# Nanobody variants against the Mycobacteriaceae terminase small subunit

The target is the terminase small subunit from Mycobacteriaceae: MPTKPRGLKAAGTRLWETVNDEFDLDNEPHKLEVLTHACRVSDAVAKLERAAAKEPLTAKGSTGQLVIHPLIGEVRAQRALLAQLIARLNFEGQEAD

The starting nanobody, numbered sequentially along its chain, is: QVQLQESGGGLVQAGGSLRLSCTTSGFTSRTTIGSWFRQAPGEEREFVGEIGYTGRYTRYADSVKGRFTISRDNAKNTFYLQMNSLKTEDTAVYYCARGGIYVPNPLTDPDVPWGQGTQVTVSS

Modelled complex:
Amino acid sequence: MPTKPRGLKAAGTRLWETVNDEFDLDNEPHKLEVLTHACRVSDAVAKLERAAAKEPLTAKGSTGQLVIHPLIGEVRAQRALLAQLIARLNFEGQEAD
Amino acid sequence: QVQLQESGGGLVQAGGSLRLSCTTSGFTSRTTIGSWFRQAPGEEREFVGEIGYTGRYTRYADSVKGRFTISRDNAKNTFYLQMNSLKTEDTAVYYCARGGIYVPNPLTDPDVPWGQGTQVTVSS
């Protein structure tokens, strides 16, 4: 079992445990490096989601118009990054359909 | 196009047991996480537990650890919640959801499909 990186919070720990329980990465150090980054991004997503939950869906833009709150966009960007990092680990098995 | 259906809810006396099933109609990959949540009247939906594709990964809310067990039968596209030593505070509508390794919180991800729910009532 690979050693969990220091400093992971709940979301990053969940991702680390899920992947290492479901897959064998003992001999794939490059995937462990990507996973470590993914775990830190997962923690960042959780932090951003908590911050965004305290804000309205819209905020005032530079001219006073309503725009989507910047934290909403950042959450979407970090979720997309997380999905990309997971895809690089190439864990997708055979899919039915 | 993934559909989920819970079954097995009902009325049970405190101390009793009940087994819920969640059958999915979509495809499943090795990154799929099956999750159980519950919602009591007037409360927000809360996490109960989850299981990975192979079943080696499981996680439970502290309030149900040691009493509830999640299992999975991939040949039947079904995952289960075995509830033992039931308490009146376990009374709720139970929902299943299909998430993934990269979905930290199904409650905040609009792409996560959910079942319609099954009522569990625990009488004293």

Every structure and binding outcome here comes from computation, and none has been measured.

## CDR3 and CDR2 against the target's helices

Trial 1 makes the replacement Y102R in the binder's CDR3, where the tyrosine rests against target L82 and I86. Relative to the baseline, the best design so far, the predicted association is essentially unchanged, so Y102 stays. The arginine reaches target I86 but not L82, and its long carbon stem may partly substitute for the ring.

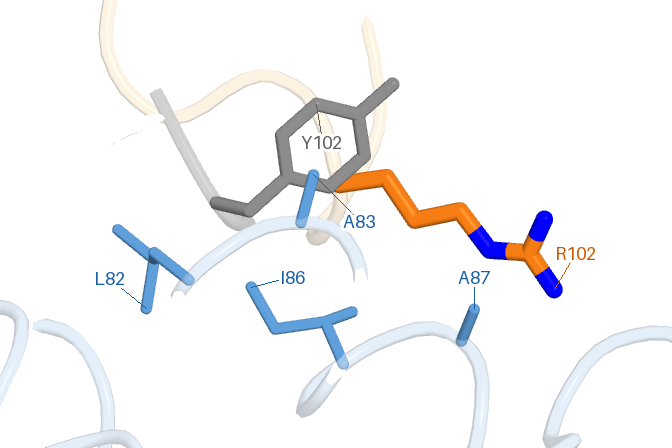
Y102R near target L82, A83, I86 and A87, with the old side chain gray, the new one orange and target residues blue. Each close-up shows one of several predicted models, with close polar atoms joined by dashes; the text goes by what most predictions agree on, which may be fewer bonds.

Trial 2 puts G52Q into CDR2, at a glycine that only grazes target E22. The prediction flags a large loss of affinity, and the glycine is retained. The variant cannot be placed on the target with confidence, leaving no new contacts to inspect. A plausible reason is that glutamine needs more room than this position offers.

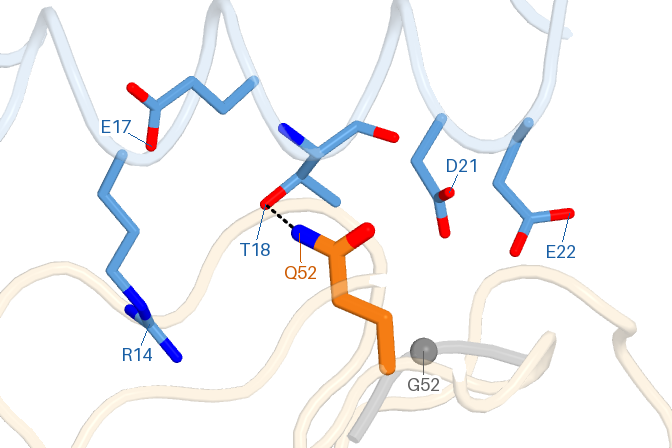
G52Q with target R14, E17, T18, D21 and E22.

Trial 3 tests Y57H. This CDR2 tyrosine lies across target E17, T18, D21 and E22, and its backbone hydrogen-bonds to E22. In this binder, the replacement boosts predicted binding, and it enters the baseline.

Histidine gives up target E17 but keeps the other contacts and adds hydrogen bonds to target T18 and D21. Binder R59 also settles against target R14. A compact ring whose nitrogens can donate or accept hydrogen bonds probably suits this polar helix face better than tyrosine does.

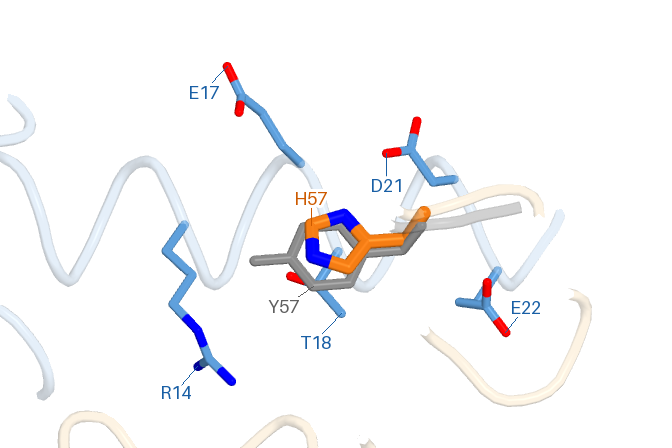
Y57H beside target E17, T18, D21 and E22.

Trial 4 introduces V103Q in CDR3, where valine hydrogen-bonds to target R14 through its backbone. For this variant, the computed strength of binding holds about level, and the baseline keeps V103. Glutamine finds no lasting partner. Elsewhere, binder D109 gains a salt bridge to target R79, while binder I101 and P104 lose nonpolar contacts, so gains and losses may cancel.

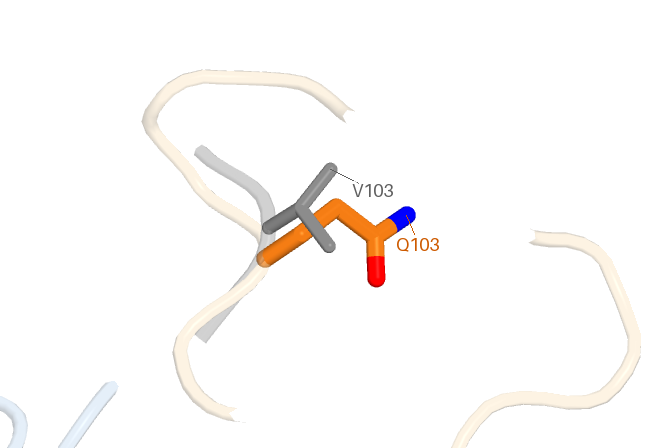
V103Q, with no target residue near enough to be drawn.

Trial 5 makes E50P, removing a CDR2 glutamate that leans on target R14 and forms a salt bridge with it. The modelled association is much weaker than the baseline's, so E50 remains. No reliable bound arrangement emerges. Proline removes the charge, but it also restricts the backbone and lacks an amide hydrogen, so the damage may lie in the shape of the strand supporting CDR2.

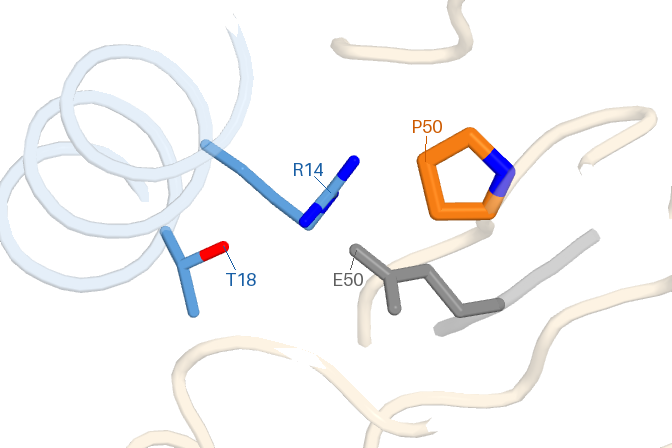
E50P with target R14 and T18.

Trial 6 tries G52A at the binder glycine that skims target E22. The prediction suggests little effect on affinity, and the baseline is unchanged. Alanine sits against target E22, while binder I101 loses touch with target F23. Comparison with G52Q suggests that there is space for a methyl group but not for a long side chain.

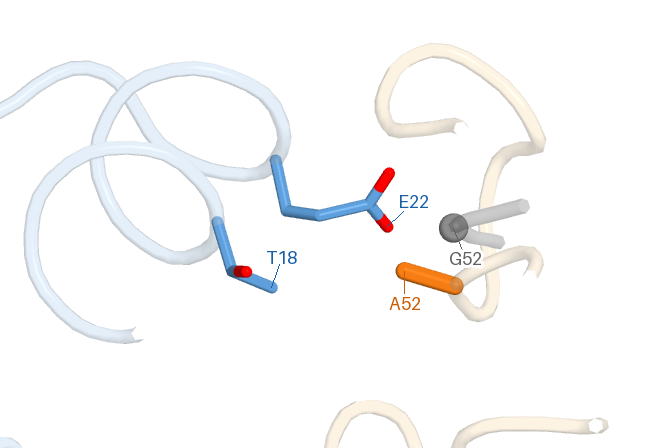
G52A next to target T18 and E22.

Trial 7 makes H57Q, replacing the binder histidine that contacts and hydrogen-bonds to target T18, D21 and E22. This sharply reduces predicted binding, and H57 is kept. The modelled complex is too uncertain to supply contacts. Glutamine can also donate and accept hydrogen bonds, so polarity alone seems insufficient, and the flat, rigid ring may matter too.

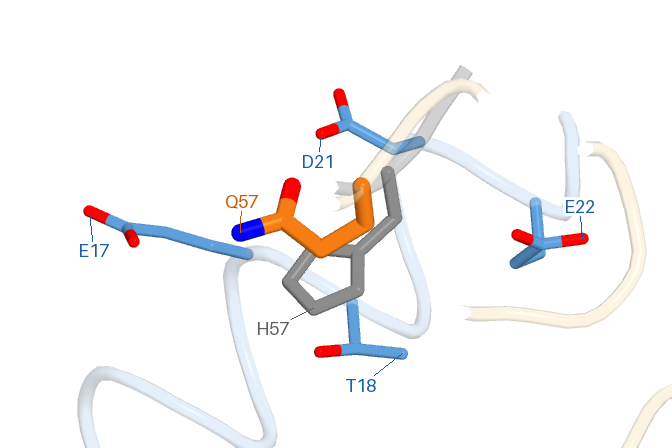
H57Q with target E17, T18, D21 and E22.

## Along CDR3 and across to CDR1

Trial 8 places P104V in CDR3, where proline touches target L82. The predicted strength of binding grows greatly, and V104 joins H57 in the baseline.

Valine nestles against target S42, V45 and A46, and its backbone hydrogen-bonds to target R14. Releasing the proline ring probably lets the loop seat a branched, nonpolar group among these small side chains. Other contacts shift as well: binder I101 trades target F23 for V19, and binder T31 picks up target F23. Binder E50 loses its salt bridge to target R14, which suggests that this charge pair is dispensable here.

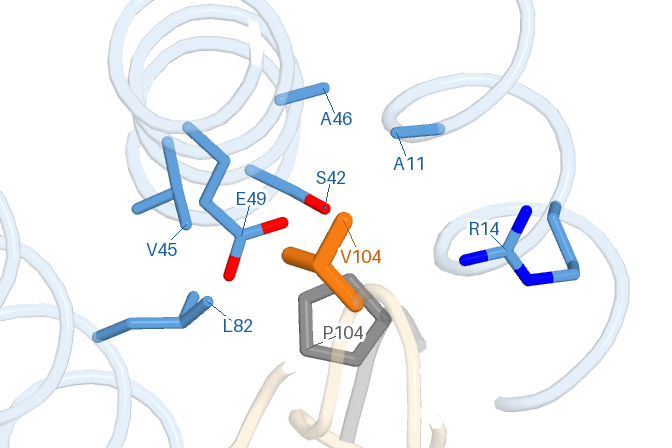
P104V among target R14, S42, V45, A46 and L82.

Trial 9 tests T108L. This CDR3 threonine hydrogen-bonds to target E49 through its side chain and to target R79 through its backbone. The computed association is about the same as the baseline's, so T108 stays. Leucine preserves the backbone bond and lies against target E49, perhaps making up in surface contact for the lost hydroxyl.

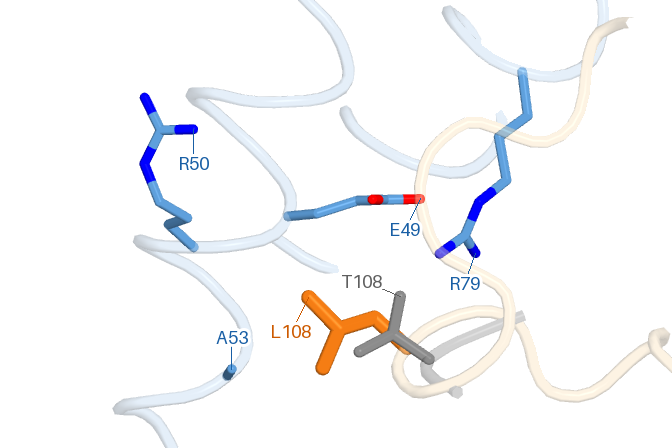
T108L near target E49, R50, A53 and R79.

Trial 10 makes S29K in CDR1, where serine hydrogen-bonds to target E92. No appreciable change in affinity is predicted, and the replacement is not carried forward. Lysine rests against target E92 without forming a salt bridge, while binder T31 gains hydrogen bonds to that glutamate. Bringing opposite charges close does not guarantee that they pair.

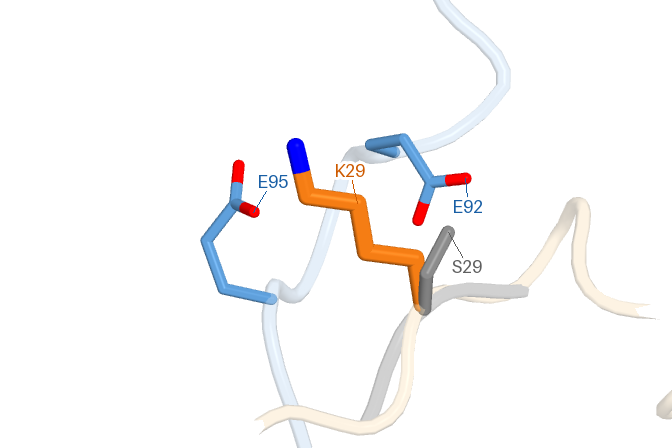
S29K with target E92 and E95.

Trial 11 introduces G99Y at a CDR3 glycine with no persistent target contact. In this binder, the replacement improves modelled binding, so the baseline now carries Y99 alongside H57 and V104.

The tyrosine has no persistent target contact either, and binder R30 and R59 lose some of theirs, so the contacts do not explain the gain. One possibility is that replacing a flexible glycine steadies the loop.

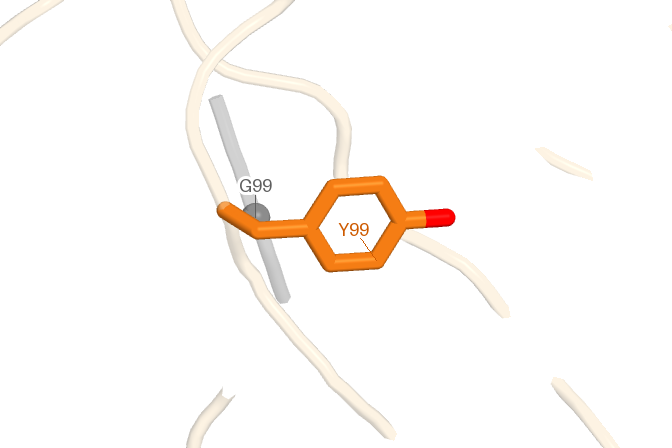
G99Y, with no target residue close enough to appear.

Trial 12 makes I101S in CDR3, where isoleucine presses against target T18 and V19. The expected strength of binding shrinks greatly, and I101 is retained. Serine hydrogen-bonds to target T18 and, through its backbone, to target R14, but the nonpolar contact is gone. So is the salt bridge from binder D109 to target R79. The new hydrogen bonds apparently cannot repay these losses, perhaps because polar groups must give up bonds to water to form them.

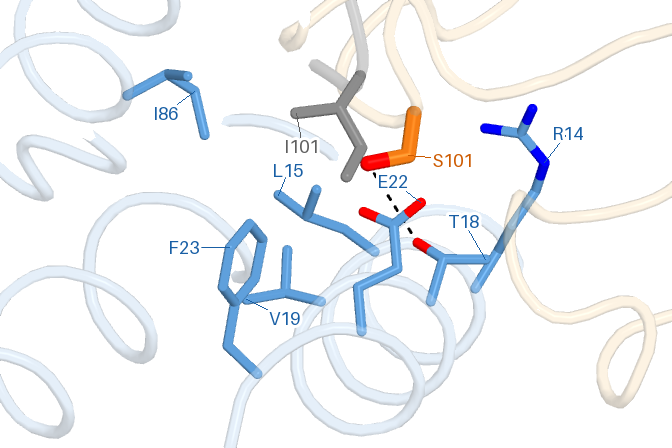
I101S among target R14, L15, T18, V19, F23 and I86.

## CDR2 around target E22, and CDR1 near target E92

Trial 13 tests E50Y, at a binder glutamate that now only brushes target T18. Relative to the baseline, the predicted association weakens, and E50 stays. Tyrosine makes only glancing contact with target R14 and T18, while binder I101 loses target V19 and gains I86. The bulky ring may disturb its neighbours without adding much of its own.

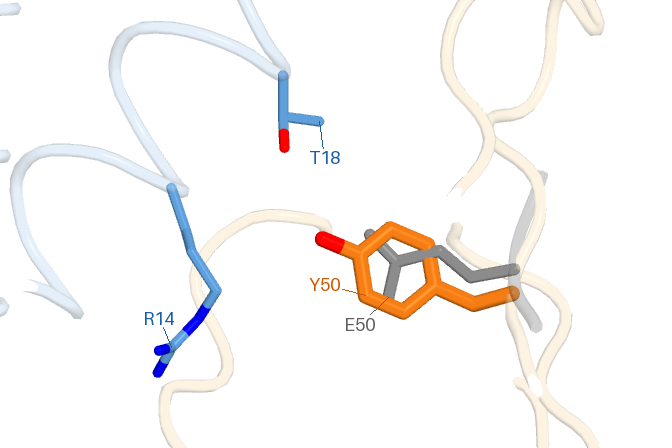
E50Y beside target R14 and T18.

Trial 14 makes T54N. This CDR2 threonine touches target E22 and hydrogen-bonds to it through both backbone and side chain. The prediction points to similar affinity, leaving T54 in place. Asparagine keeps the backbone bond and directs its side chain to the backbone of target E22, while binder R30 gains a salt bridge to target E95. One polar arrangement seems to serve about as well as the other.

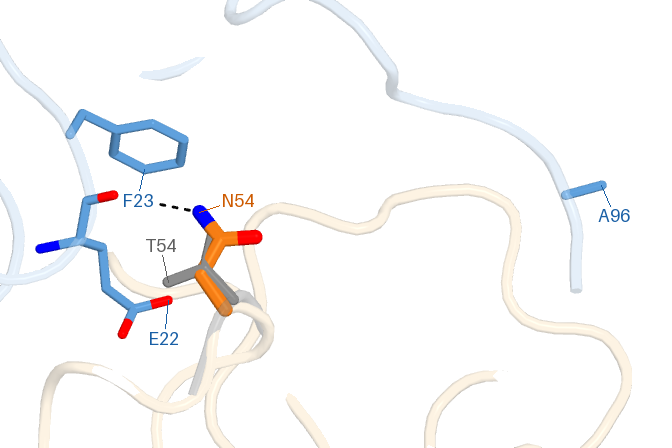
T54N with target E22, F23 and A96.

Trial 15 puts G52K at the binder glycine lying just within reach of target E22. The replacement greatly reduces computed binding and is set aside. Lysine contacts target T18 and E22, but binder H57 loses its contact with target T18 and its hydrogen bond to D21. Binder R56 also loses its backbone bond to target E22. Crowding would fit all three replacements here, since alanine is tolerated and both long side chains are costly.

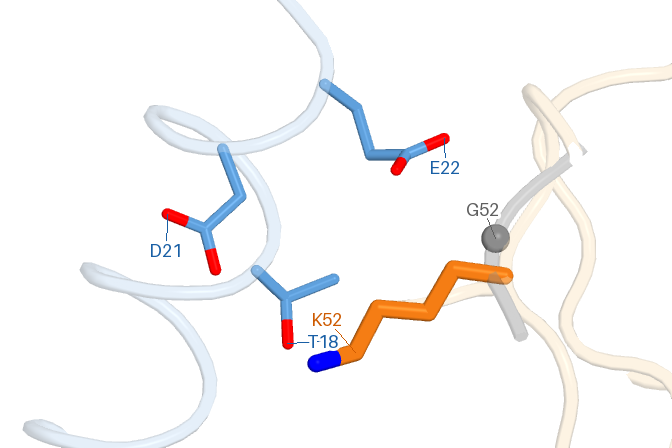
G52K near target T18, D21 and E22.

Trial 16 makes R30Q in CDR1, where arginine holds target E92 through a backbone hydrogen bond. For this variant, the predicted strength of binding persists, and the baseline keeps R30. Glutamine lies along target Q94, E95 and A96 instead, suggesting that this end of the target accommodates alternative contacts of similar value.

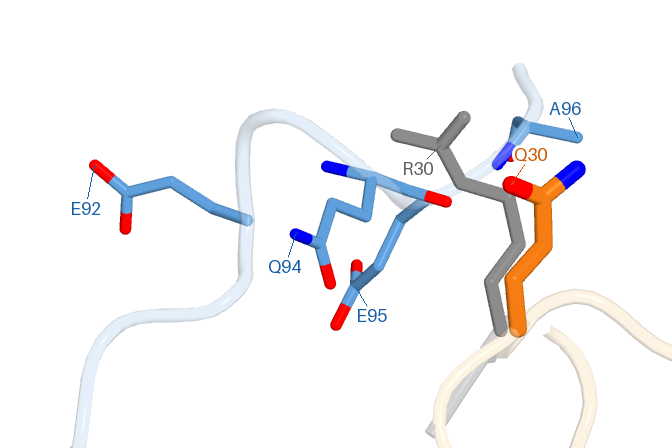
R30Q with target E92, Q94, E95 and A96.

Trial 17 tries R30K, again replacing the binder arginine whose backbone bonds to target E92. The modelled association roughly matches the baseline's, so nothing is carried forward. Lysine merely grazes target E95. With both replacements shedding the backbone bond at no evident cost, this position probably contributes little.

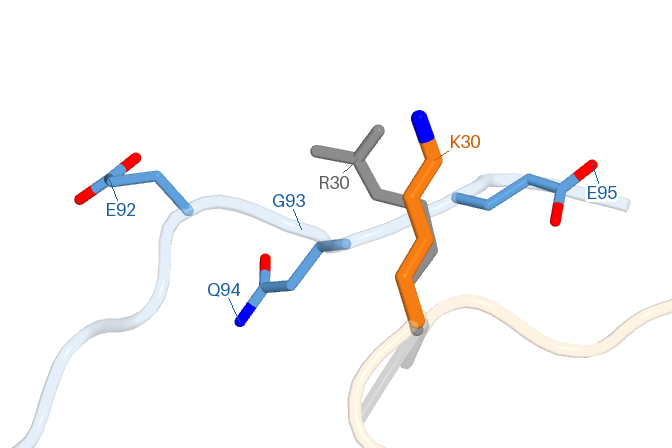
R30K with target E92, G93, Q94 and E95.

Trial 18 tests H57T. The binder histidine covers target T18, D21 and E22, bonding to D21 through its ring and to E22 through its backbone. The prediction flags a loss of affinity, and H57 remains. Threonine keeps the backbone bond, touches target T18 and adds a hydrogen bond to target E22, but no longer reaches D21. It seems too short to span the patch, and a new salt bridge from binder R59 to target E17 does not appear to compensate.

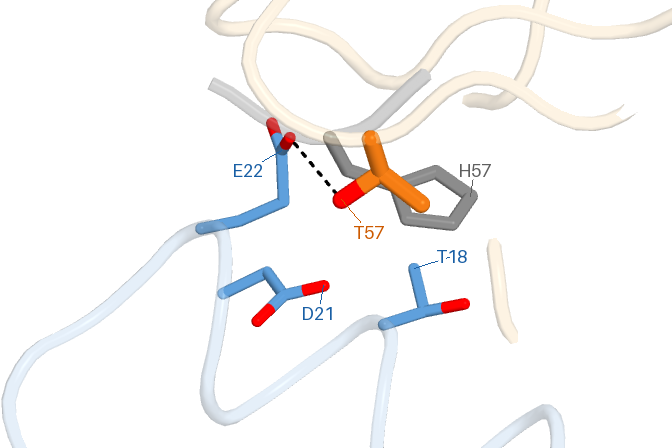
H57T beside target T18, D21 and E22.

Trial 19 makes T54S, trimming a methyl group from the binder threonine that touches and hydrogen-bonds to target E22. Predicted binding is essentially unaltered, and T54 stays. Serine loses the close surface contact but preserves the backbone and side-chain hydrogen bonds, so the methyl group probably adds little.

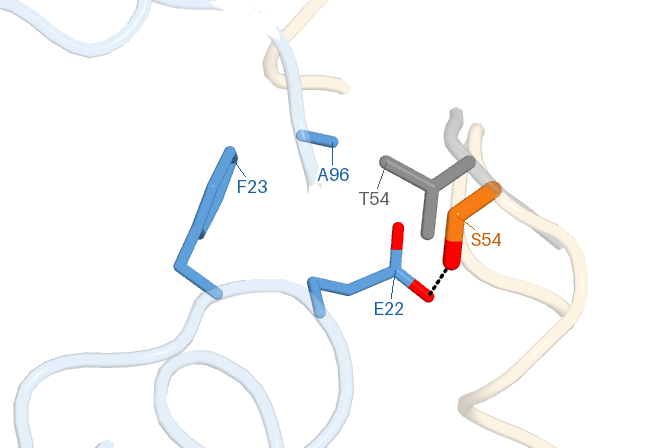
T54S with target E22, F23 and A96.

## The interface as a whole

The best design combines Y57H, G99Y and P104V, and is predicted to bind far better than the starting nanobody.

Its sequence is: QVQLQESGGGLVQAGGSLRLSCTTSGFTSRTTIGSWFRQAPGEEREFVGEIGYTGRHTRYADSVKGRFTISRDNAKNTFYLQMNSLKTEDTAVYYCARYGIYVVNPLTDPDVPWGQGTQVTVSS

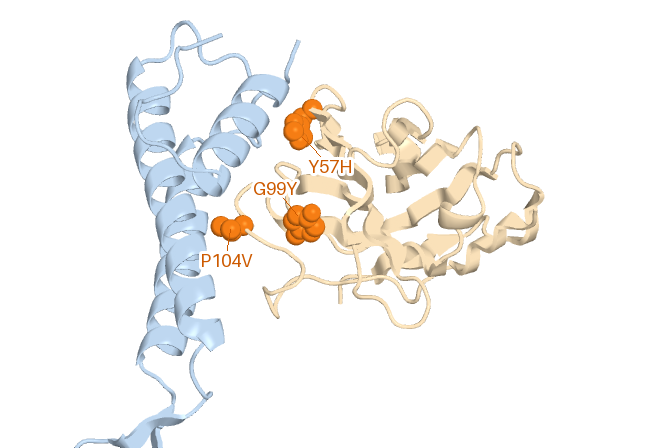
The final complex, with the target pale blue, the binder pale orange and the side chains that differ from the start as orange spheres.

The predictions favor a close, polar fit between CDR2 and target T18, D21 and E22. The backbones of binder Y53, T54, R56 and H57 all hydrogen-bond to target E22. Histidine is the best residue tried at binder position 57, position 54 accepts small polar side chains, and position 52 should remain glycine or alanine.

In CDR3, they favor nonpolar contact: binder I101 on target T18 and V19, and binder V104 on target S42, V45 and A46. Tyrosine is preferred to glycine at binder position 99, although its role is unexplained. Binder Y102 covers target L82, A83 and I86, while binder T108 and D109 engage the charged patch of target E49 and R79. Binder positions 102, 103 and 108 tolerate the replacements tried, as do 29 and 30 in CDR1.

The predictions argue against long side chains at binder position 52, proline or tyrosine at 50, glutamine or threonine at 57, serine at 101 and proline at 104.